# Substitutions in a minibinder against Clostridium prephenate dehydrogenase

The starting design was a helical minibinder of 81 residues, set against a helix and neighbouring segments of prephenate dehydrogenase from Clostridium. All complexes were modelled, and all binding outcomes were predicted from them rather than measured.

Target sequence: MGDFKLKITVVGMGLIGGSLAMALRKLNPIKLYGIDIDEHVLEKATSMGIIDKGSTTFTEEMEDSDIILISIYPRGEVEFLNKYIDRIKRGAIVTDTTGLKDGFQEEIVKICSGMVDYIGGHPMVGKETNSFEHASLDMLKGGSYILTPSSSSKVENIMLLKSIAQEIGFTTIKVVDGNTHDKLITYTSHLPHVVAVAMMENDLATMCDGFTGGSFRDITRVARINEDLWSGLFMDNKGNLIKEIEKLQKNLEDIKSLLKNNDEEGLYKLLKKSRVRKEQQNEKNTSEASL

Starting binder sequence: SKKVKEMISLVEELLADKEIDLSSMYRRIRRLANKMSKEEAKEVISWFAKNPQVDKRHLLAFKIVSERLTYEETLDVISKN

In silico complex, binder last:
Amino acid sequence: MGDFKLKITVVGMGLIGGSLAMALRKLNPIKLYGIDIDEHVLEKATSMGIIDKGSTTFTEEMEDSDIILISIYPRGEVEFLNKYIDRIKRGAIVTDTTGLKDGFQEEIVKICSGMVDYIGGHPMVGKETNSFEHASLDMLKGGSYILTPSSSSKVENIMLLKSIAQEIGFTTIKVVDGNTHDKLITYTSHLPHVVAVAMMENDLATMCDGFTGGSFRDITRVARINEDLWSGLFMDNKGNLIKEIEKLQKNLEDIKSLLKNNDEEGLYKLLKKSRVRKEQQNEKNTSEASL
Amino acid sequence: SKKVKEMISLVEELLADKEIDLSSMYRRIRRLANKMSKEEAKEVISWFAKNPQVDKRHLLAFKIVSERLTYEETLDVISKN
Repeated sequence: MGDFKLKITVVGMGLIGGSLAMALRKLNPIKLYGIDIDEHVLEKATSMGIIDKGSTTFTEEMEDSDIILISIYPRGEVEFLNKYIDRIKRGAIVTDTTGLKDGFQEEIVKICSGMVDYIGGHPMVGKETNSFEHASLDMLKGGSYILTPSSSSKVENIMLLKSIAQEIGFTTIKVVDGNTHDKLITYTSHLPHVVAVAMMENDLATMCDGFTGGSFRDITRVARINEDLWSGLFMDNKGNLIKEIEKLQKNLEDIKSLLKNNDEEGLYKLLKKSRVRKEQQNEKNTSEASL
Repeated sequence: SKKVKEMISLVEELLADKEIDLSSMYRRIRRLANKMSKEEAKEVISWFAKNPQVDKRHLLAFKIVSERLTYEETLDVISKN
């Protein structure tokens, strides 16, 4: 590992922020500080040697941070930056872990403008790490890390965050703007949740015990939904989500029309096209994972 | 390209020799970068993106070469690699 002379503050020491702090510790930063409202979390992280010092507020030592990694709710991130931006060292990198960028990233960029270099982040953990109770280095390995720089972000800072993400265990690092990020996340995350929820609205859902197999369980898995979290996410992202729902409705209508018209050849071609596309997607994912 | 290979060699020398004169090395890197075509610079930036290092000297060398490209061009190469 190269010469790493950075001071880092992690804001929010929950599952994601705590796991990132554990991984960052192994890079031997000059200092690694933690901020959380829960003093027990800070005491545990300090006693485990993960962070050098914890606090419930932004302290004088943290003012010299080269990187501030924010892993709290988006409104809390905005409030934190409004409160402390004048105390953060000029030219520091501010990054985050939020799953949506539109609606918040522009506000954050405005706060950071002329002060710090904001580069949004979104760590996406690998499928093999399902335990919420075990923050660990293993939770991060094999996952993707999306970086969403602003138009004023410095390319060297983007490269630094990419390098850090790779060193802490992420195998796929993507750099996209926040709008493209949200469009892709809408398709790959929000839409599947909507589909799962919509399937559970079927009257037969209460009558299907004993009739279900792997395909039903896979498609409906995320219908075990946190309605407090996801109702907010859906509303915050409604423009993108409505568009993706409309695309799915059209594709479903096309399948229905083929059936209504007894067009078996058309249905065969559609199914083949879908299979080929999915096989190509799987081959790409396997190649990236084996690197 | 010979210039691409020479640049990669310079950056590897920079990282390997802790006693190196940094000012002199950065001047050599900048001089070579100024002679590179845009296509050659993109190839070097692609190499940086595939071989990331958490090292300030590595990042400064990357920045020097990236000055041959626009911001959008550099970002495009980084995101593809």

From the binder's fourth helix, Leu59 and Phe62 covered a largely hydrophobic patch around target Val155, Met159 and Leu160, while Lys63 formed a salt bridge with target Glu156. The preceding loop placed Pro52 and Val54 near target Ser163. The fifth helix added contacts through Tyr71, Thr74, Ile78 and Ser79. This design was the initial baseline, the running best on which each round was built.

## Round 1

The substitutions were p.Ala49Leu, p.Tyr71Ala and p.Leu75Phe. Tyr71 had rested against target Val155 and hydrogen-bonded to the Ser153 backbone; Ala49 had grazed target Met159 and Lys162, and Leu75 target Ile158 and Val175. Predicted binding was much weaker. Leu49 and Phe75 made firmer contacts, but Ala71 lost the hydrogen bond and most packing, and binder Ile78 changed partners. Removing the tyrosine ring or crowding the fifth helix may have been responsible.

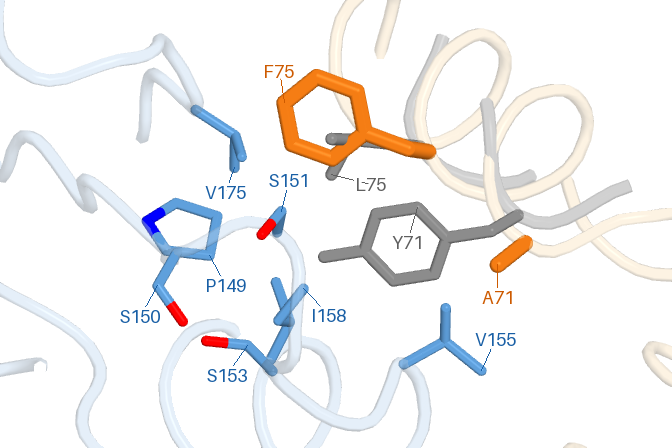
p.Tyr71Ala and p.Leu75Phe near target Ser153, Val155 and Val175, with old side chains gray, new ones orange and target residues blue. The close-ups each come from a single predicted structure, whose polar contacts are dashed; only those that persist from model to model count as bonds in the text.

## Round 2

This round combined p.Leu59Val, p.Phe62Ile and p.Asn81Asp. Leu59 had contacted target Met159 and Leu160, Phe62 had covered target Val155, Glu156 and Met159, and Asn81 had brushed target Lys162. The set was expected to reduce affinity. Val59 no longer reached Met159, Ile62 lost Val155, and binder Lys63 lost its salt bridge. The smaller side chains probably covered the patch less fully.

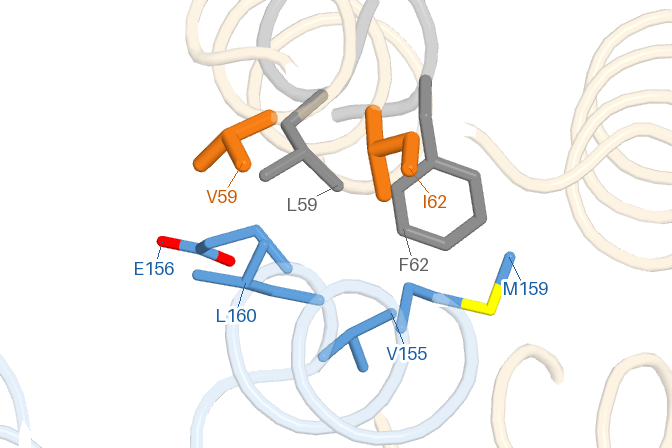
p.Leu59Val and p.Phe62Ile beside target Val155, Glu156, Met159 and Leu160.

## Round 3

The lone substitution p.Leu32Ile altered a second-helix residue with no lasting target contact. Predicted binding was essentially unchanged. Ile32 also stayed clear of the target, which likely explains the neutral result.

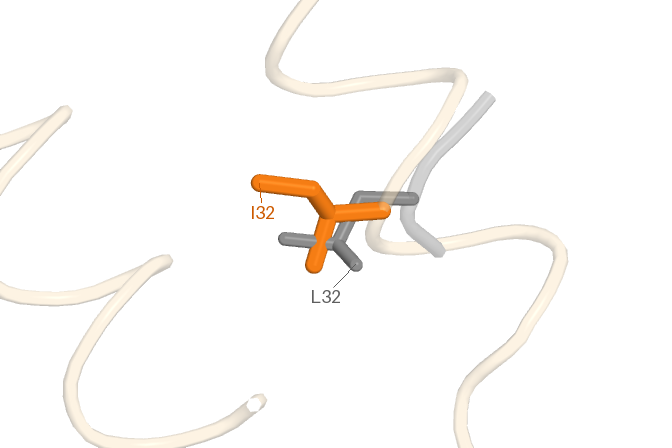
p.Leu32Ile, with no target residue near enough to be drawn.

## Round 4

Next came p.Val54Met, p.Asp55Tyr and p.Tyr71Leu. Val54 had nestled among target Phe4, Ser163, Ile164 and Glu167, Asp55 had skimmed target Gly2 and Asp3, and Tyr71 had engaged target Ser153 and Val155. The combination was predicted to be harmless but offered no advantage and was not kept. Met54 additionally reached target Leu27 and Leu160, and Tyr55 settled against Gly2 and Asp3, whereas Leu71 lost the hydrogen bond. Gains in the loop may have offset losses at position 71.

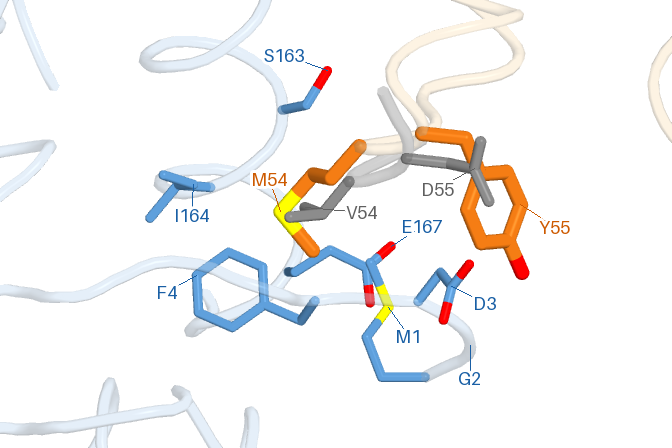
p.Val54Met and p.Asp55Tyr near target Gly2, Asp3, Phe4 and Ile164.

## Round 5

With p.Leu59Met, only the leucine facing target Met159 and Leu160 was replaced. The variant was comparable by the score, and the baseline stood. Met59 retained both partners, and binder Ser79 gained a hydrogen bond to the target Val175 backbone. A flexible hydrophobic chain of similar size apparently served equally well.

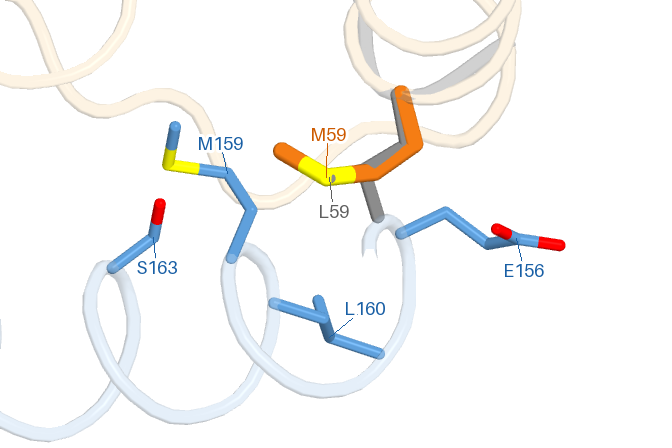
p.Leu59Met facing target Met159 and Leu160.

## Round 6

The variant carried p.Gln53Leu, p.Phe62Leu and p.Ile78Leu. Gln53 had lightly met target Ser163, Phe62 had spanned target Val155, Glu156 and Met159, and Ile78 had leaned on target Met159 and Lys162. Together they were predicted to impair binding. Leu53 reached target Met1 and Gly2 and made a backbone hydrogen bond to Ser163, but Leu62 lost Glu156, Leu78 made only glancing contacts, and the binder's Lys63 salt bridge disappeared. Looser helix packing plausibly outweighed the loop's gains.

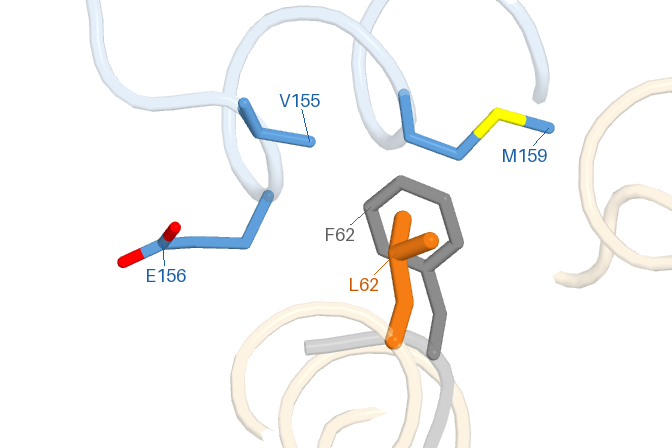
p.Phe62Leu alongside target Val155, Glu156 and Met159.

## Round 7

Here p.Pro52Tyr, p.Leu59His and p.Ile78Trp were introduced. Pro52 had lain against target Ser163 and Gln166, while Leu59 and Ile78 had both contacted target Met159. Affinity was expected to fall sharply. The binder could not be placed reliably, leaving its new contacts unknown. A polar histidine on the hydrophobic patch, or the added bulk of the other rings, may have disrupted the fit.

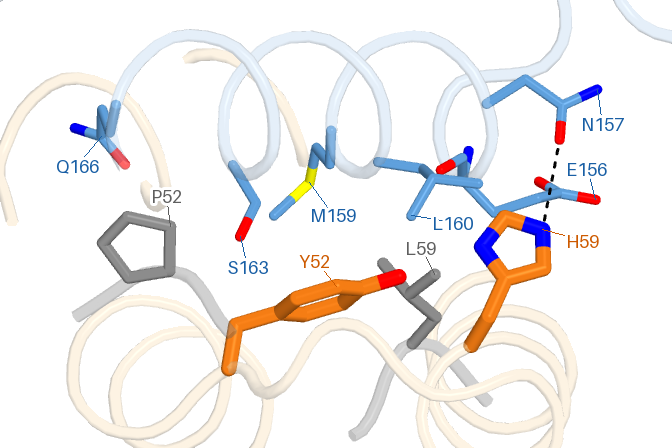
p.Leu59His and p.Pro52Tyr with target Met159, Leu160, Ser163 and Gln166.

## Round 8

The substitutions p.Phe48Tyr, p.Lys56Leu and p.Ile78Lys followed. Phe48 and Lys56 had marginal contacts with target Met159 and Asp3, respectively, and Ile78 had abutted target Met159 and Lys162. The variant was far inferior by the score. No dependable binding arrangement emerged, so contacts could not explain the result. Repulsion between binder Lys78 and target Lys162 was one possibility.

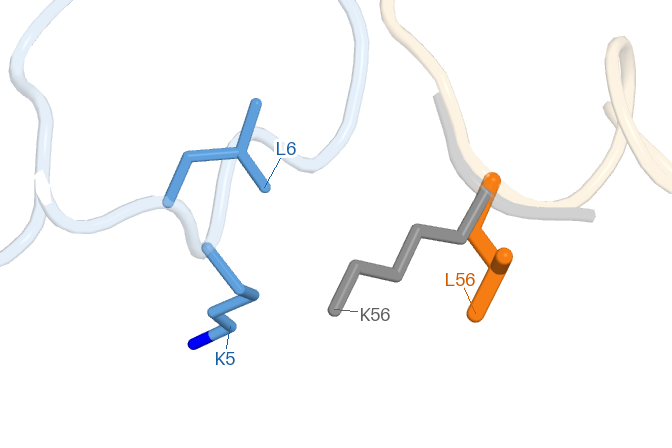
p.Lys56Leu near target Lys5 and Leu6, with the variant laid onto the baseline's pose.

## Round 9

The fifth helix received p.Tyr71Asn, p.Thr74Ile and p.Ser79Met. Tyr71 had bonded to target Ser153 and shared target Val155 with Thr74, while Ser79 had touched target Val175. Predicted binding was weaker. Ile74 kept its partner and Met79 added target Val176, but Asn71 made only faint contacts, and binder Phe62 and Lys63 both lost target Glu156. The changes may have unsettled the fourth helix as well.

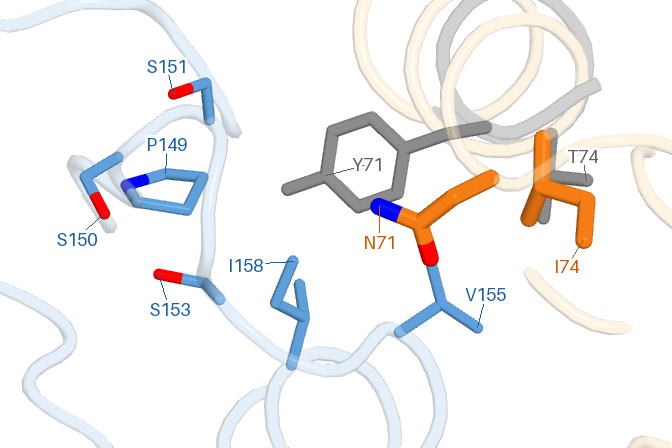
p.Tyr71Asn and p.Thr74Ile near target Ser151, Ser153 and Val155.

## Round 10

This round joined p.Leu59Arg, p.Lys63His and p.Asn81Asp. Leu59 had covered target Met159 and Leu160, Lys63 had paired with target Glu156, and Asn81 had grazed target Lys162. The set was predicted to be very harmful. The binder's placement became uncertain. Burying a charged arginine against nonpolar residues was a plausible cause, though losing the lysine's charge could have contributed.

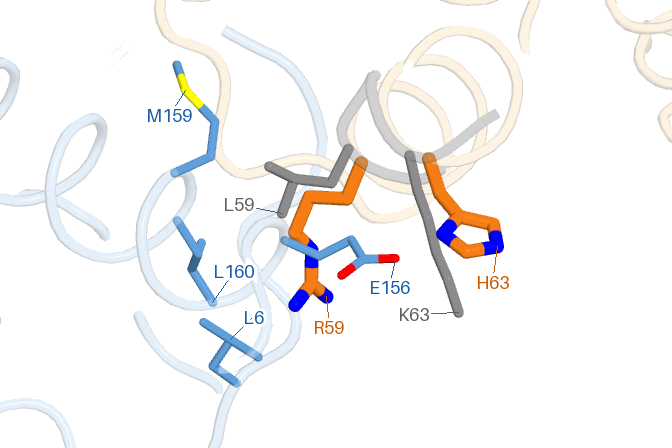
p.Leu59Arg and p.Lys63His with target Glu156, Met159 and Leu160.

## Round 11

The baseline, still the starting design, received p.Pro52Leu, p.Lys56Thr and p.Phe62Leu. Pro52 had contacted target Ser163 and Gln166, Lys56 had brushed target Asp3, and Phe62 had overlaid target Val155, Glu156 and Met159. These changes were predicted to impair binding severely. No trustworthy complex was obtained. Losing both proline's loop rigidity and phenylalanine's broad face may have been costly.

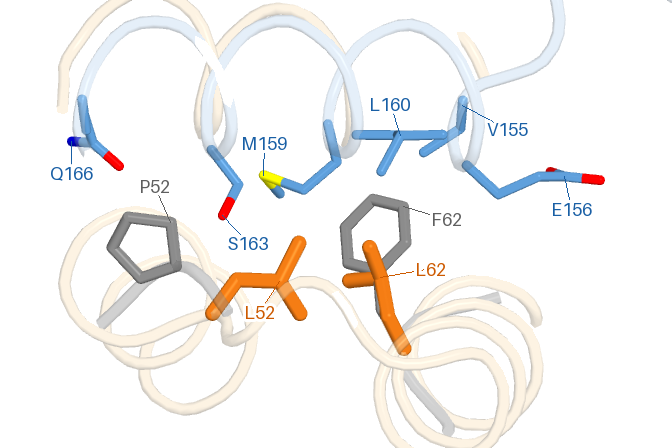
p.Pro52Leu and p.Phe62Leu near target Val155, Met159, Ser163 and Gln166.

## Round 12

The next set comprised p.Lys56Glu, p.Leu59Ile and p.Tyr71Trp. Lys56 had skimmed target Asp3, Leu59 had met target Met159 and Leu160, and Tyr71 had engaged target Ser153 and Val155. The set was expected to enhance affinity and became the baseline.

Trp71 preserved the Val155 contact and the hydrogen bond to the Ser153 backbone while extending over target Ser150 and Ser151. Ile59 kept both partners and added target Glu156, and Glu56 lightly met target Lys5. The indole, a broad ring with a hydrogen-bond donor, probably suited this serine-rich loop, although its contribution was not isolated.

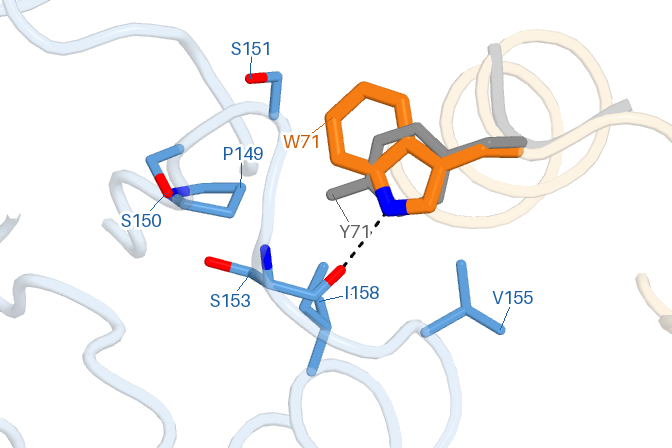
p.Tyr71Trp beside target Ser150, Ser151, Ser153 and Val155.

## Round 13

To that baseline were added p.Met25Phe, p.Gln53Arg and p.His58Phe. Gln53 had grazed target Gly2 and Ser163; the other two had no persistent target contact. Predicted binding was stronger, and all three were carried forward. Arg53 formed a backbone hydrogen bond to Ser163, Phe58 lightly touched target Met159 and Ser163, and Phe25 remained off the interface. A better-seated loop or a wider hydrophobic face may have helped, though a similar hydrogen bond had not rescued round 6.

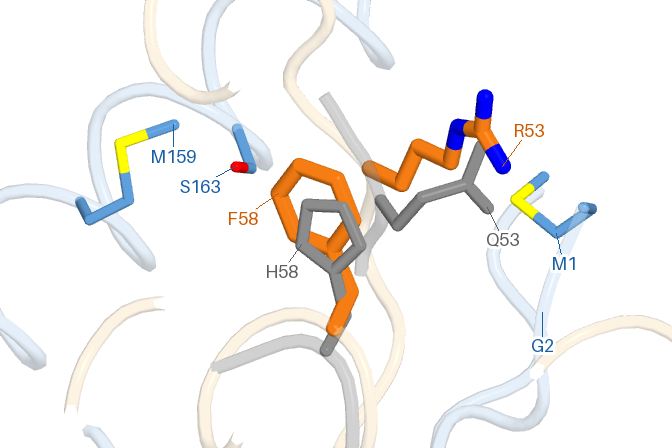
p.Gln53Arg and p.His58Phe near target Met1, Gly2, Met159 and Ser163.

## Round 14

The single substitution p.Leu75Val shortened a side chain in marginal contact with target Pro149, Ile158 and Val175. It was predicted to improve binding and was retained. Val75 only brushed target Val155, Ile158 and Val175, while binder Glu56 gained contact with target Phe4. Local contacts did not explain the gain; the smaller residue perhaps let the binder settle more closely.

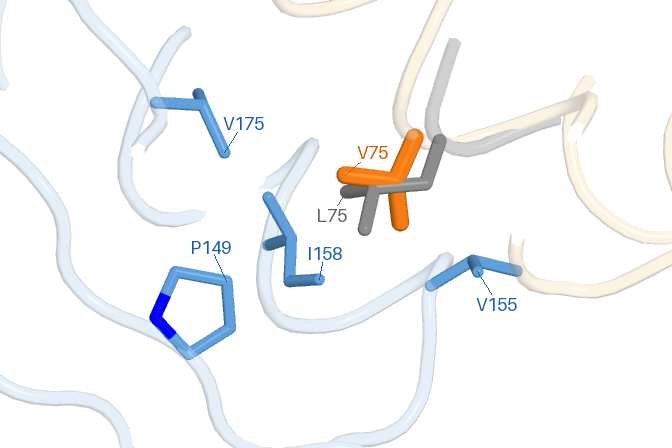
p.Leu75Val among target Pro149, Val155, Ile158 and Val175.

## The resulting design and the target's preferences

The round 14 design was the best overall, with far stronger predicted binding than the start and a confidently modelled interface. It carried p.Met25Phe, p.Gln53Arg, p.Lys56Glu, p.His58Phe, p.Leu59Ile, p.Tyr71Trp and p.Leu75Val.

Final binder sequence: SKKVKEMISLVEELLADKEIDLSSFYRRIRRLANKMSKEEAKEVISWFAKNPRVDERFILAFKIVSERLTWEETVDVISKN

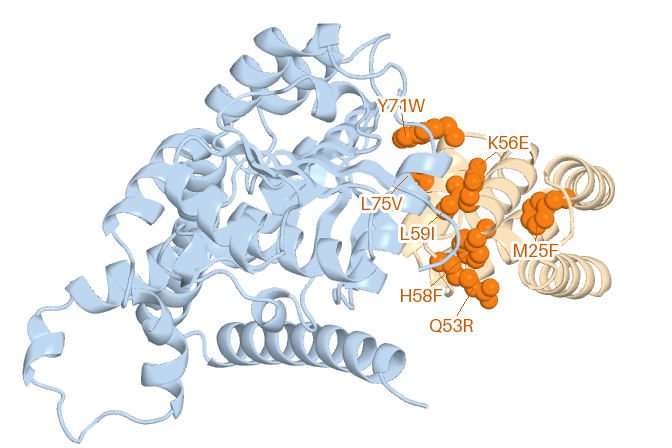
The whole final complex, with the target pale blue, the binder pale orange and side chains that differ from the start as orange spheres.

The predictions favored hydrophobic coverage of target Val155, Met159 and Leu160, supplied by binder Phe58, Phe62 and a medium-sized nonpolar residue at 59 (isoleucine, leucine or methionine). They also favored a large aromatic hydrogen-bond donor at binder position 71 and a compact valine at 75, the only substitution predicted to help in isolation. Binder Pro52, the Arg53 backbone and Val54 held the region around target Ser163, with Glu56, Thr74 and Ser79 adding contacts elsewhere. Binder Lys63 still touched target Glu156, but the final model lacked the salt bridge, suggesting it was dispensable.

The predictions disfavored sets that placed polar or charged residues at binder position 59, replaced Phe62 with aliphatic chains, shrank position 71 to alanine or asparagine, or replaced Pro52 or Ile78. Each of these changes came with others, so their individual costs remained uncertain.